The target is large ribosomal subunit protein eL18 from unclassified Candidatus Altiarchaeales.

Target sequence: MPRTHEYEDPTRLRLIEELKEAARKNNAKIWRAIAKELSRSRKNRCSVNIWKINRYTSKGDVVVVPGKLLGDGTLDHKVEIAAFRFTESAKKKIEAAGGCVRTIPELVKKNPKGSNVIIMG

Starting nanobody, numbered sequentially along the chain: EVQLVESGGGLVQPGGSLRLSCAASGFQDDFIYGIGWVRRAPGKGEELVAYIYPFVDRTWYADSVKGRFTISADISKNTAYLQMNSLRVEDTAVYYCARIPPSPKNWRDADYWGQGTLVTVSS

In silico complex, binder last:
């Protein structure tokens, strides 16, 4: 077996458990849904490009990507985005549009019930 | 493999009520989209009637039905509902359940549609 899987991020595993607990504690099924997406096999894990954020969100929306946020496309309005991982180009495009990037744990702390959070996958 | 199955249509008198159901299956990824009801009446184009993004209870209603229709969802049953009260003759249409992107303004990007259920409001 390739050695690359032995570097599977223990941060992913800890995040999954943290989200399951947050879902129970806050009666917030959104965190369990995100944990499920993060738990998918490597082949089925989501990747989202900036163009999809631009198409399906409006100014001021709060978004969670339960996977990688990639930099393809343009973003023409500010959004607050949490993702498991960002490329550098995705971060730059979000910030250039006046938005901000967060880790998923930071978003859970800020908004434990997940009110008005959009999952983008 | 994603399927949306509507039920609950029928014939009802003006002022009456119906409850439509949309049962969804095949959902590895479907919980990250909203569910909407789109209707097509004779001589009119398609109209988004109601929309829900269940995880944050985000709803939207067309002005033509606001106050009379209520959309809801039961995530554990993978089912969305449209409660239609105070029905009028102009509500007569085929009602389709659709999987819609998180914003209702882009509802025409829906990627899965049910087969539709007929609602007839007639005295």
């Amino acid at each position: 077996m390739p050695r690359t899987h032995e570097y599977e991020d223990p941060t992913r595993l800890r995040l999954i458990e943290e989200l399951k607990e947050a879902a129970r504690k806050n009666n917030a099924k959104i965190w369990r849904a995100i944990a499920k997406e993060l738990s998918r096999s490597r082949k089925n894990r989501c990747s989202v490009n900036i163009w999809k954020i631009n198409r399906y969100t409006s100014k001021g929306d709060v978004v969670v990507v339960p996977g990688k946020l990639l930099g393809d496309g343009t973003l023409d309005h500010k959004v607050e985005i949490a993702a498991f991982r960002f490329t550098e180009s995705a971060k730059k495009k979000i910030e250039a549009a006046g938005g901000c990037v967060r880790t998923i744990p930071e978003l859970v702390k800020k908004n434990p019930k997940g009110s008005n959070v959009i999952i983008m996958g | 493999e994603v399927q949306l199955v509507e039920s609950g249509g029928g014939l009802v008198q003006p002022g009456g009520s119906l409850r439509l159901s949309c049962a969804a299956s095949g959902f590895q990824d479907d919980f990250i989209y909203g569910i909407g009801w789109v209707r097509r009446a004779p001589g009119k184009g398609e109209e988004l009637v109601a929309y829900i993004y269940p995880f944050v209870d985000r709803t939207w209603y067309a002005d033509s039905v606001k106050g009379r229709f209520t959309i809801s969802a039961d995530i554990s049953k993978n089912t969305a509902y449209l409660q239609m009260n105070s029905l009028r003759v102009e509500d007569t249409a085929v009602y389709y359940c659709a999987r819609i992107p998180p914003s209702p303004k882009n509802w025409r990007d829906a990627d899965y549609w049910g087969q539709g259920t007929l609602v007839t409001v007639s005295s």

All structures and outcomes described here are computed, and none rests on a measurement.

## Mutant P102G

P102G, in the nanobody's CDR3, is expected to enhance affinity over the starting design. The proline packs against target I118, whereas glycine only grazes target Y56, I118 and M120, and the pose shifts. Binder D57 gains a salt bridge to target K29, and binder Y33 and V56 reach target G121 and I30, respectively. In exchange, binder Y53 leaves target I118, and binder F55 leaves target K29 and I30. Removing the rigid ring may let the loops settle more favorably. This mutant becomes the current lead.

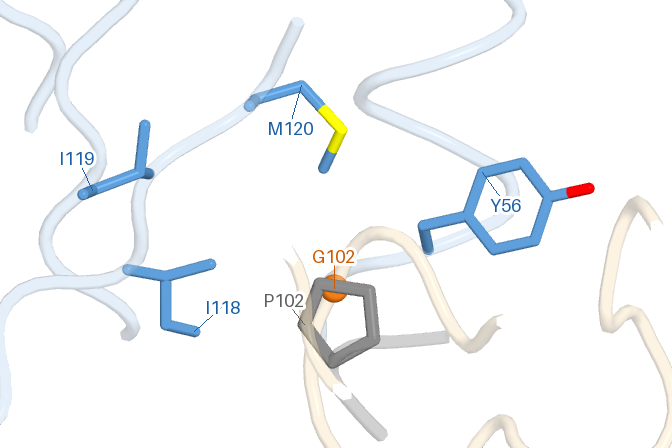
P102G beside target Y56, I118, I119 and M120, with the old side chain in gray, the new residue in orange and the target in blue. Here and below, any dashes link polar atoms that lie close in one sampled model; the text goes by what most predictions agree on, which may be fewer bonds.

## Mutant D57P/K105D

Combining D57P in CDR2 with K105D in CDR3 puts the design far behind the current lead in the prediction. No reliable pose emerges. Proline cannot keep the salt bridge to target K29, and K105D reverses the charge of a residue that hydrogen bonds to target S58. Either change could be responsible, and neither is kept.

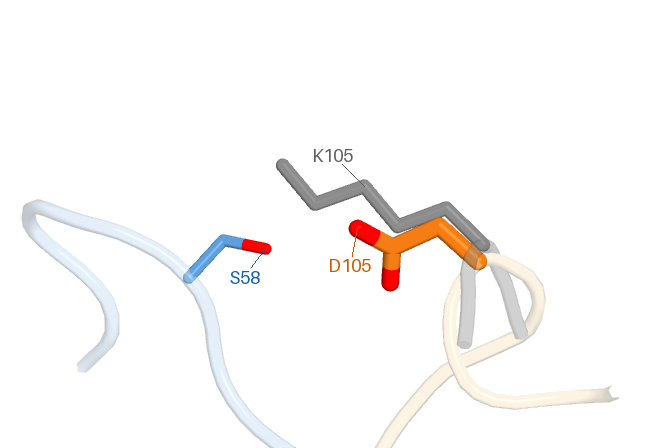
K105D near target S58, with the mutant laid onto the earlier design's pose.

## Mutant Q28S/F55V

With Q28S in CDR1 and F55V in CDR2, the design comes out ahead in the prediction. Serine gives up the glutamine's hydrogen bonds to target R40 and N44 and finds no stable partner. Valine rests on target I30, whereas phenylalanine lies against A33 and K36 of the same target helix. Binder Y53 regains target I118 and binder N106 hydrogen bonds to target S58, although binder Y33, R58 and P101 lose contacts. A compact hydrophobic residue may suit the helix better, but the two effects cannot be separated. Both mutations join P102G in the current lead.

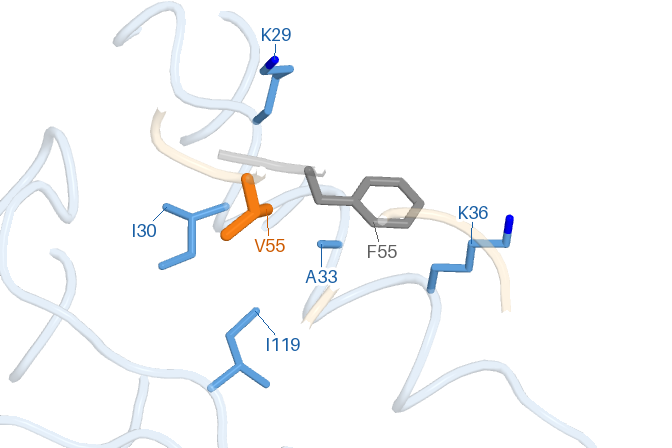
F55V among target K29, I30, A33, K36 and I119.

## Mutant N106W

The CDR3 mutation N106W is expected to reduce affinity sharply. Asparagine hydrogen bonds to the target's R55 backbone and to S58 while lying against Y56 and T57. With tryptophan, the nanobody cannot be placed with confidence, which suggests that the indole is too bulky for this polar site.

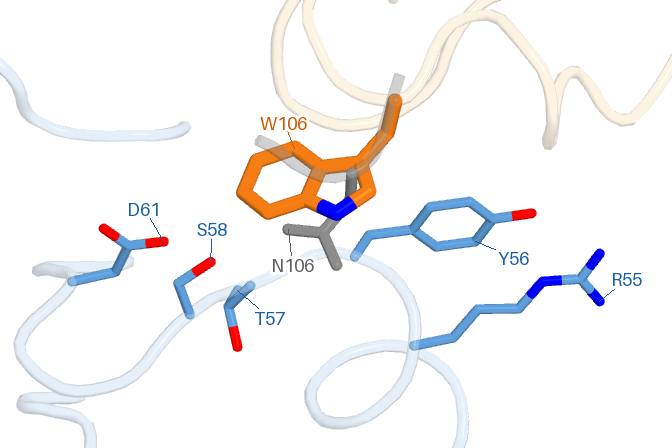
N106W alongside target R55, Y56, T57, S58 and D61.

## Mutant Y53M

Y53M, in CDR2, comes out behind in the prediction. Tyrosine both covers target I118 and hydrogen bonds to the backbone of target I119, while methionine merely brushes I119. The salt bridges from binder D29 to target K36 and from binder D57 to target K29 also disappear. Hydrophobicity alone seems a poor substitute for a rigid ring bearing a hydroxyl.

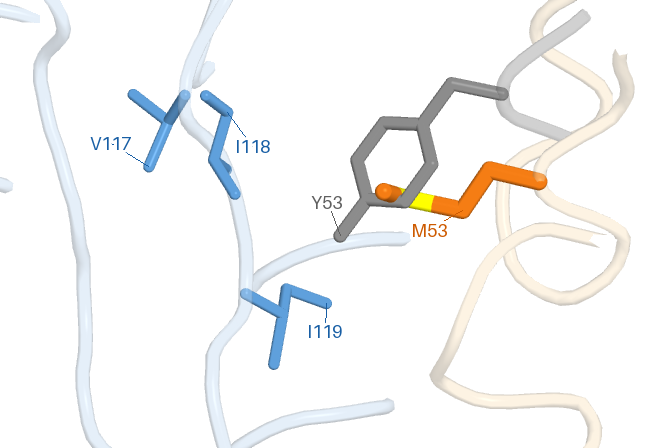
Y53M next to target V117, I118 and I119.

## Mutant G102N

A large loss of affinity is predicted for G102N in CDR3. Glycine makes only glancing contact with target Y56, I118 and M120, and the asparagine mutant has no dependable pose. A polar amide is probably hard to accommodate among these largely nonpolar side chains, and the loop may also need glycine's backbone freedom.

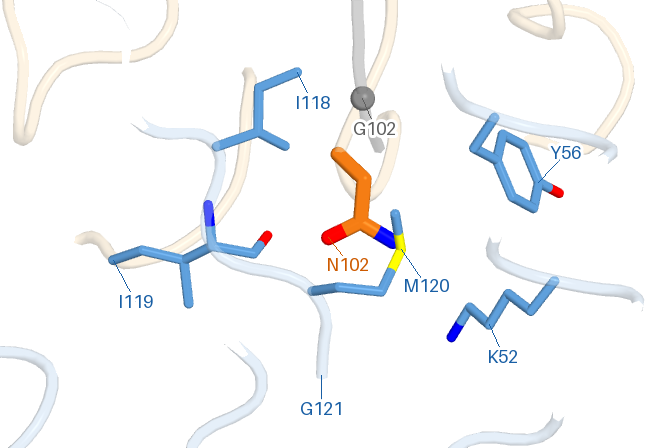
G102N with target K52, Y56 and I118 through G121.

## Mutant S103Y

The neighboring CDR3 mutation, S103Y, is expected to reduce affinity. Tyrosine reaches target D61 and I118, but the backbone hydrogen bond between binder S103 and target Y56 is lost. Binder N106 also trades its bonds to target R55 and S58 for one to the Y56 backbone, and binder D109 comes away from target R55. The larger side chain apparently displaces the loop, at a cost that neither its own packing nor a new bond from binder S28 to target E37 repays.

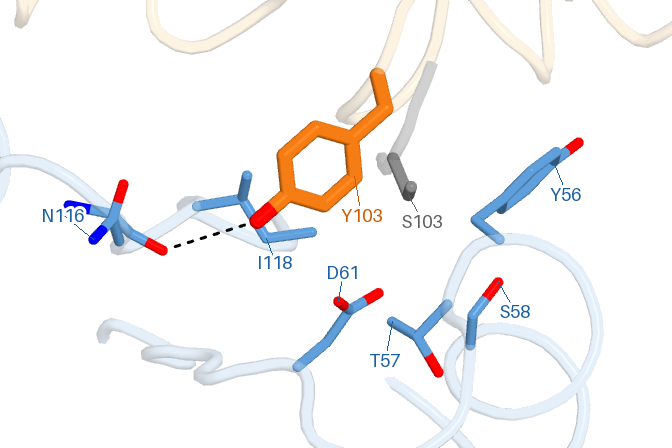
S103Y amid target Y56, T57, S58, D61, N116 and I118.

## Mutant S28F/Y53N

Pairing S28F in CDR1 with Y53N in CDR2 leaves the design far behind in the prediction. Its pose is uncertain. Binder S28 has no lasting contact to lose, so disruption of the tyrosine's hold on target I118 and I119 is a plausible cause, although added bulk at position 28 may contribute.

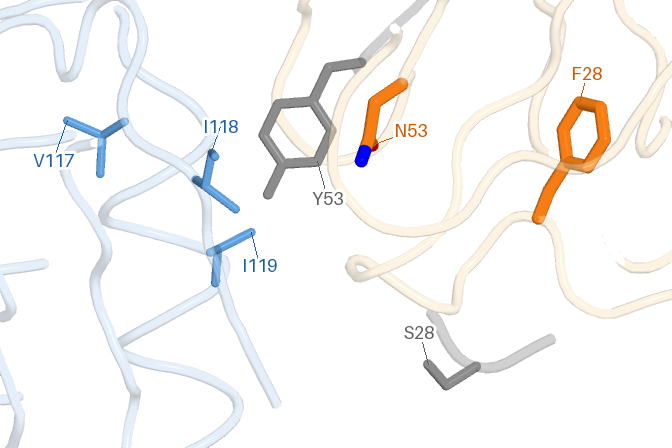
The Y53N/S28F mutant, with target V117, I118 and I119.

## Mutant Y53N/G102N

Together, Y53N and G102N are expected to reduce affinity greatly. No convincing complex is modelled. Both place an amide near target I118, but G102N is already very damaging alone, so the result says little about Y53N.

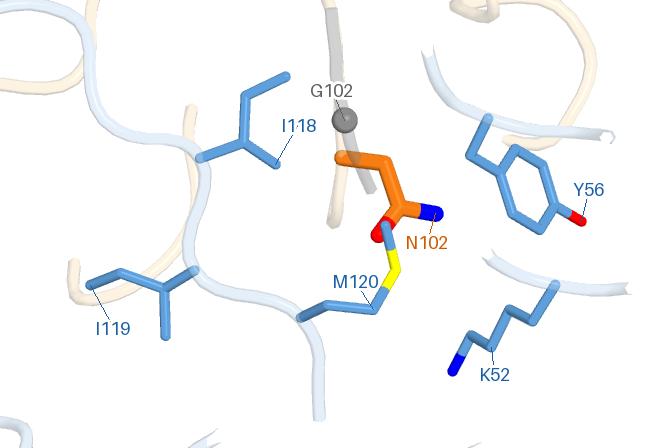
G102N near target K52, Y56, I118, I119 and M120.

## Mutant V55T

The prediction places V55T, in CDR2, behind the current lead. Threonine resembles valine in shape but replaces a methyl group with a hydroxyl. It loses the packing against target I30 and only skims target K29. Binder Y53 also parts from target I118, and binder D29 loses its salt bridge to target K36. With size nearly constant, the comparison points to a preference for a nonpolar residue here.

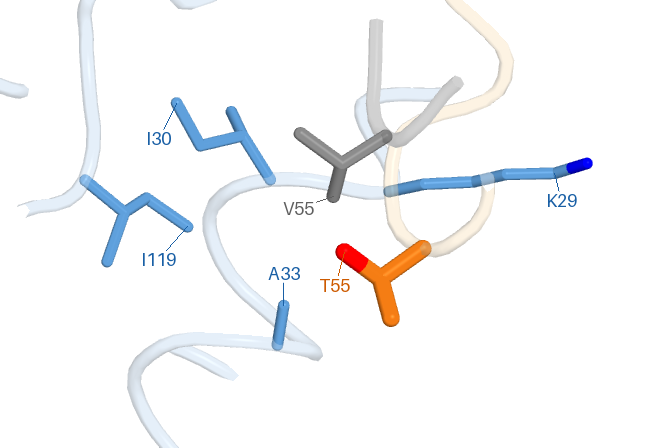
V55T beside target K29, I30, A33 and I119.

## Mutant P101G/G102N

The adjacent CDR3 mutations P101G and G102N come out far behind in the prediction. The proline ring that rests on target Y56 is removed, and no trustworthy pose remains. Moving the glycine one position earlier evidently fails to rescue G102N, while the cost of P101G itself stays unknown.

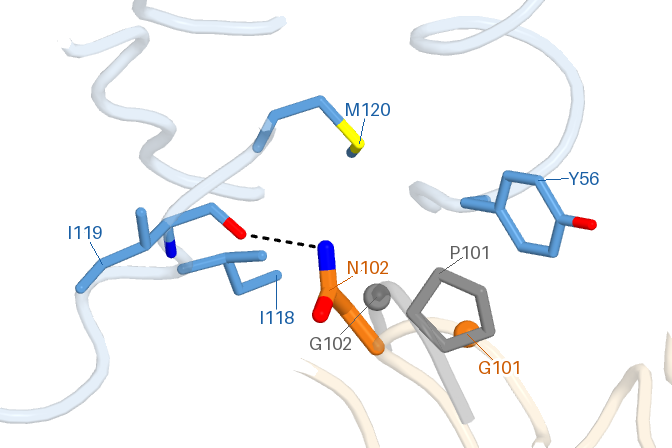
G102N and P101G with target Y56, I118, I119 and M120.

## Mutant Y33L/P101D

Affinity is expected to fall steeply when Y33L in CDR1 accompanies P101D in CDR3. In the current lead, binder Y33 lightly touches target G121 and binder P101 lies against target Y56; the mutant has no well-defined pose. A carboxylate is likely a poor replacement for proline beside an aromatic ring, but Y33L may share the blame.

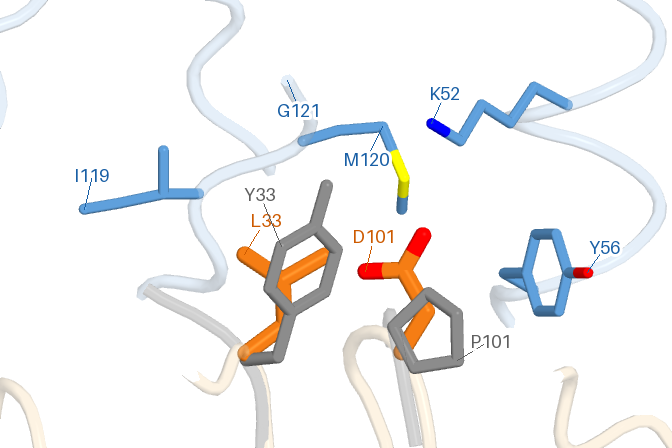
P101D and Y33L laid onto the earlier design's pose, near target K52, Y56, I119, M120 and G121.

## Mutant I32F/S103V

The mutant carrying I32F in CDR1 and S103V in CDR3 falls far behind in the prediction. Phenylalanine keeps the contact with target I119 and extends to target E37 and G121. Valine meets target I118, but the backbone bond to target Y56 is gone. Binder N106 and D109 lose their contacts with target R55, and binder D29 loses its salt bridge. The resemblance to S103Y suggests a displaced CDR3, though I32F is not tested separately.

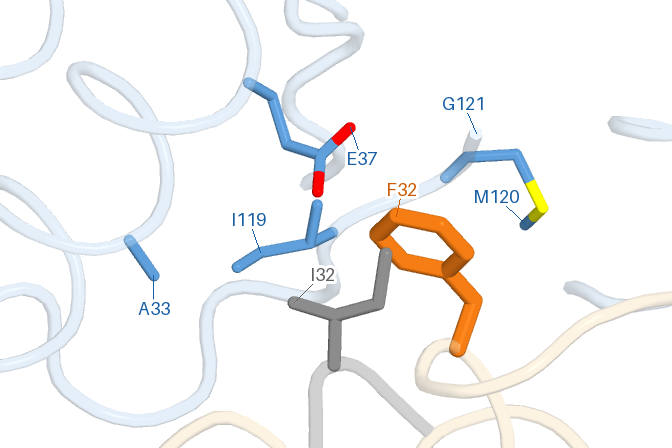
I32F among target A33, E37, I119, M120 and G121.

## Mutant Y33R

On its own, Y33R in CDR1 is expected to reduce affinity by a wide margin. Tyrosine only grazes target G121, and arginine does little more with target I119 and G121, so local contacts do not explain the drop. Elsewhere, binder R58 gains a hydrogen bond to target N116, but the salt bridges to target K29 and K36 vanish and binder D29 approaches the similarly charged target E37. The harm may therefore be indirect.

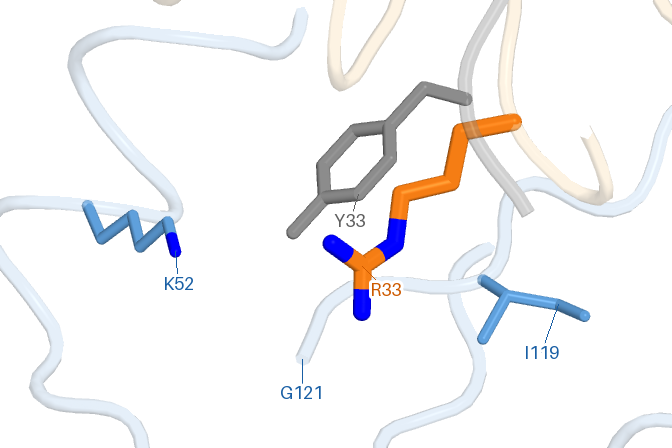
Y33R near target K52, I119 and G121.

## Mutant N106H

N106H, in CDR3, comes out ahead in the prediction. Histidine preserves the asparagine's hydrogen bonds to the target's R55 backbone and S58, keeps its packing with target Y56 and T57, and adds a bond to the T57 backbone. Unlike tryptophan, this small polar ring seems to extend the network without crowding it. The mutation is carried into the current lead.

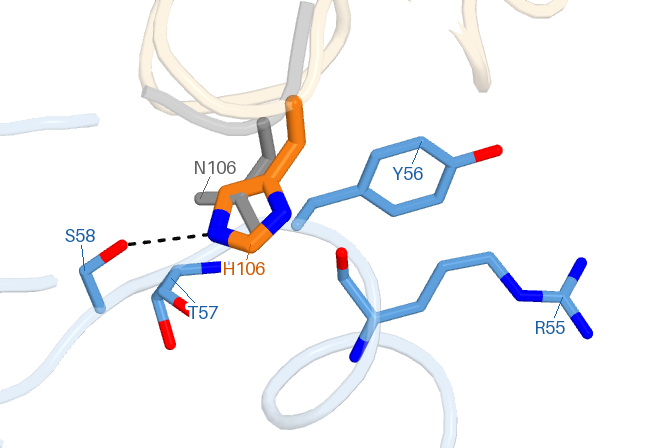
N106H alongside target R55, Y56, T57 and S58.

## The resulting design

The best design overall carries Q28S, F55V, P102G and N106H. It comes out far ahead of the starting nanobody in the prediction, with a confidently modelled interface.

Final sequence: EVQLVESGGGLVQPGGSLRLSCAASGFSDDFIYGIGWVRRAPGKGEELVAYIYPVVDRTWYADSVKGRFTISADISKNTAYLQMNSLRVEDTAVYYCARIPGSPKHWRDADYWGQGTLVTVSS

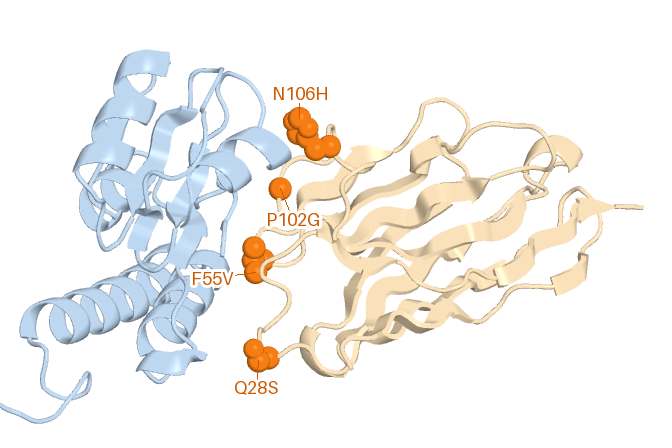
The final complex, with the target in pale blue, the binder in pale orange and the side chains that differ from the start as orange spheres.

## What the target favors in a binder

The predictions favor a CDR3 fitted closely to target R55 through S58. Binder P101 and D109 pack against target Y56, glycine is preferred at 102, a small serine at 103 preserves the backbone hydrogen bond, and histidine at 106 supplies polar contacts. Target I118 and I119 are best served by tyrosine at binder position 53, supported by binder I32. Target I30 suits a compact nonpolar residue such as valine at binder position 55, next to V56. Acidic binder residues D57 and D30 complete the final interface with salt bridges to target K29 and K36, respectively.

The same predictions argue against asparagine at binder position 102, tyrosine at 103, tryptophan at 106, a hydroxyl at 55, arginine at 33 and removal of the tyrosine at 53. Extra packing appears to be a poor trade when it costs the hydrogen bonds between CDR3 and the target backbone.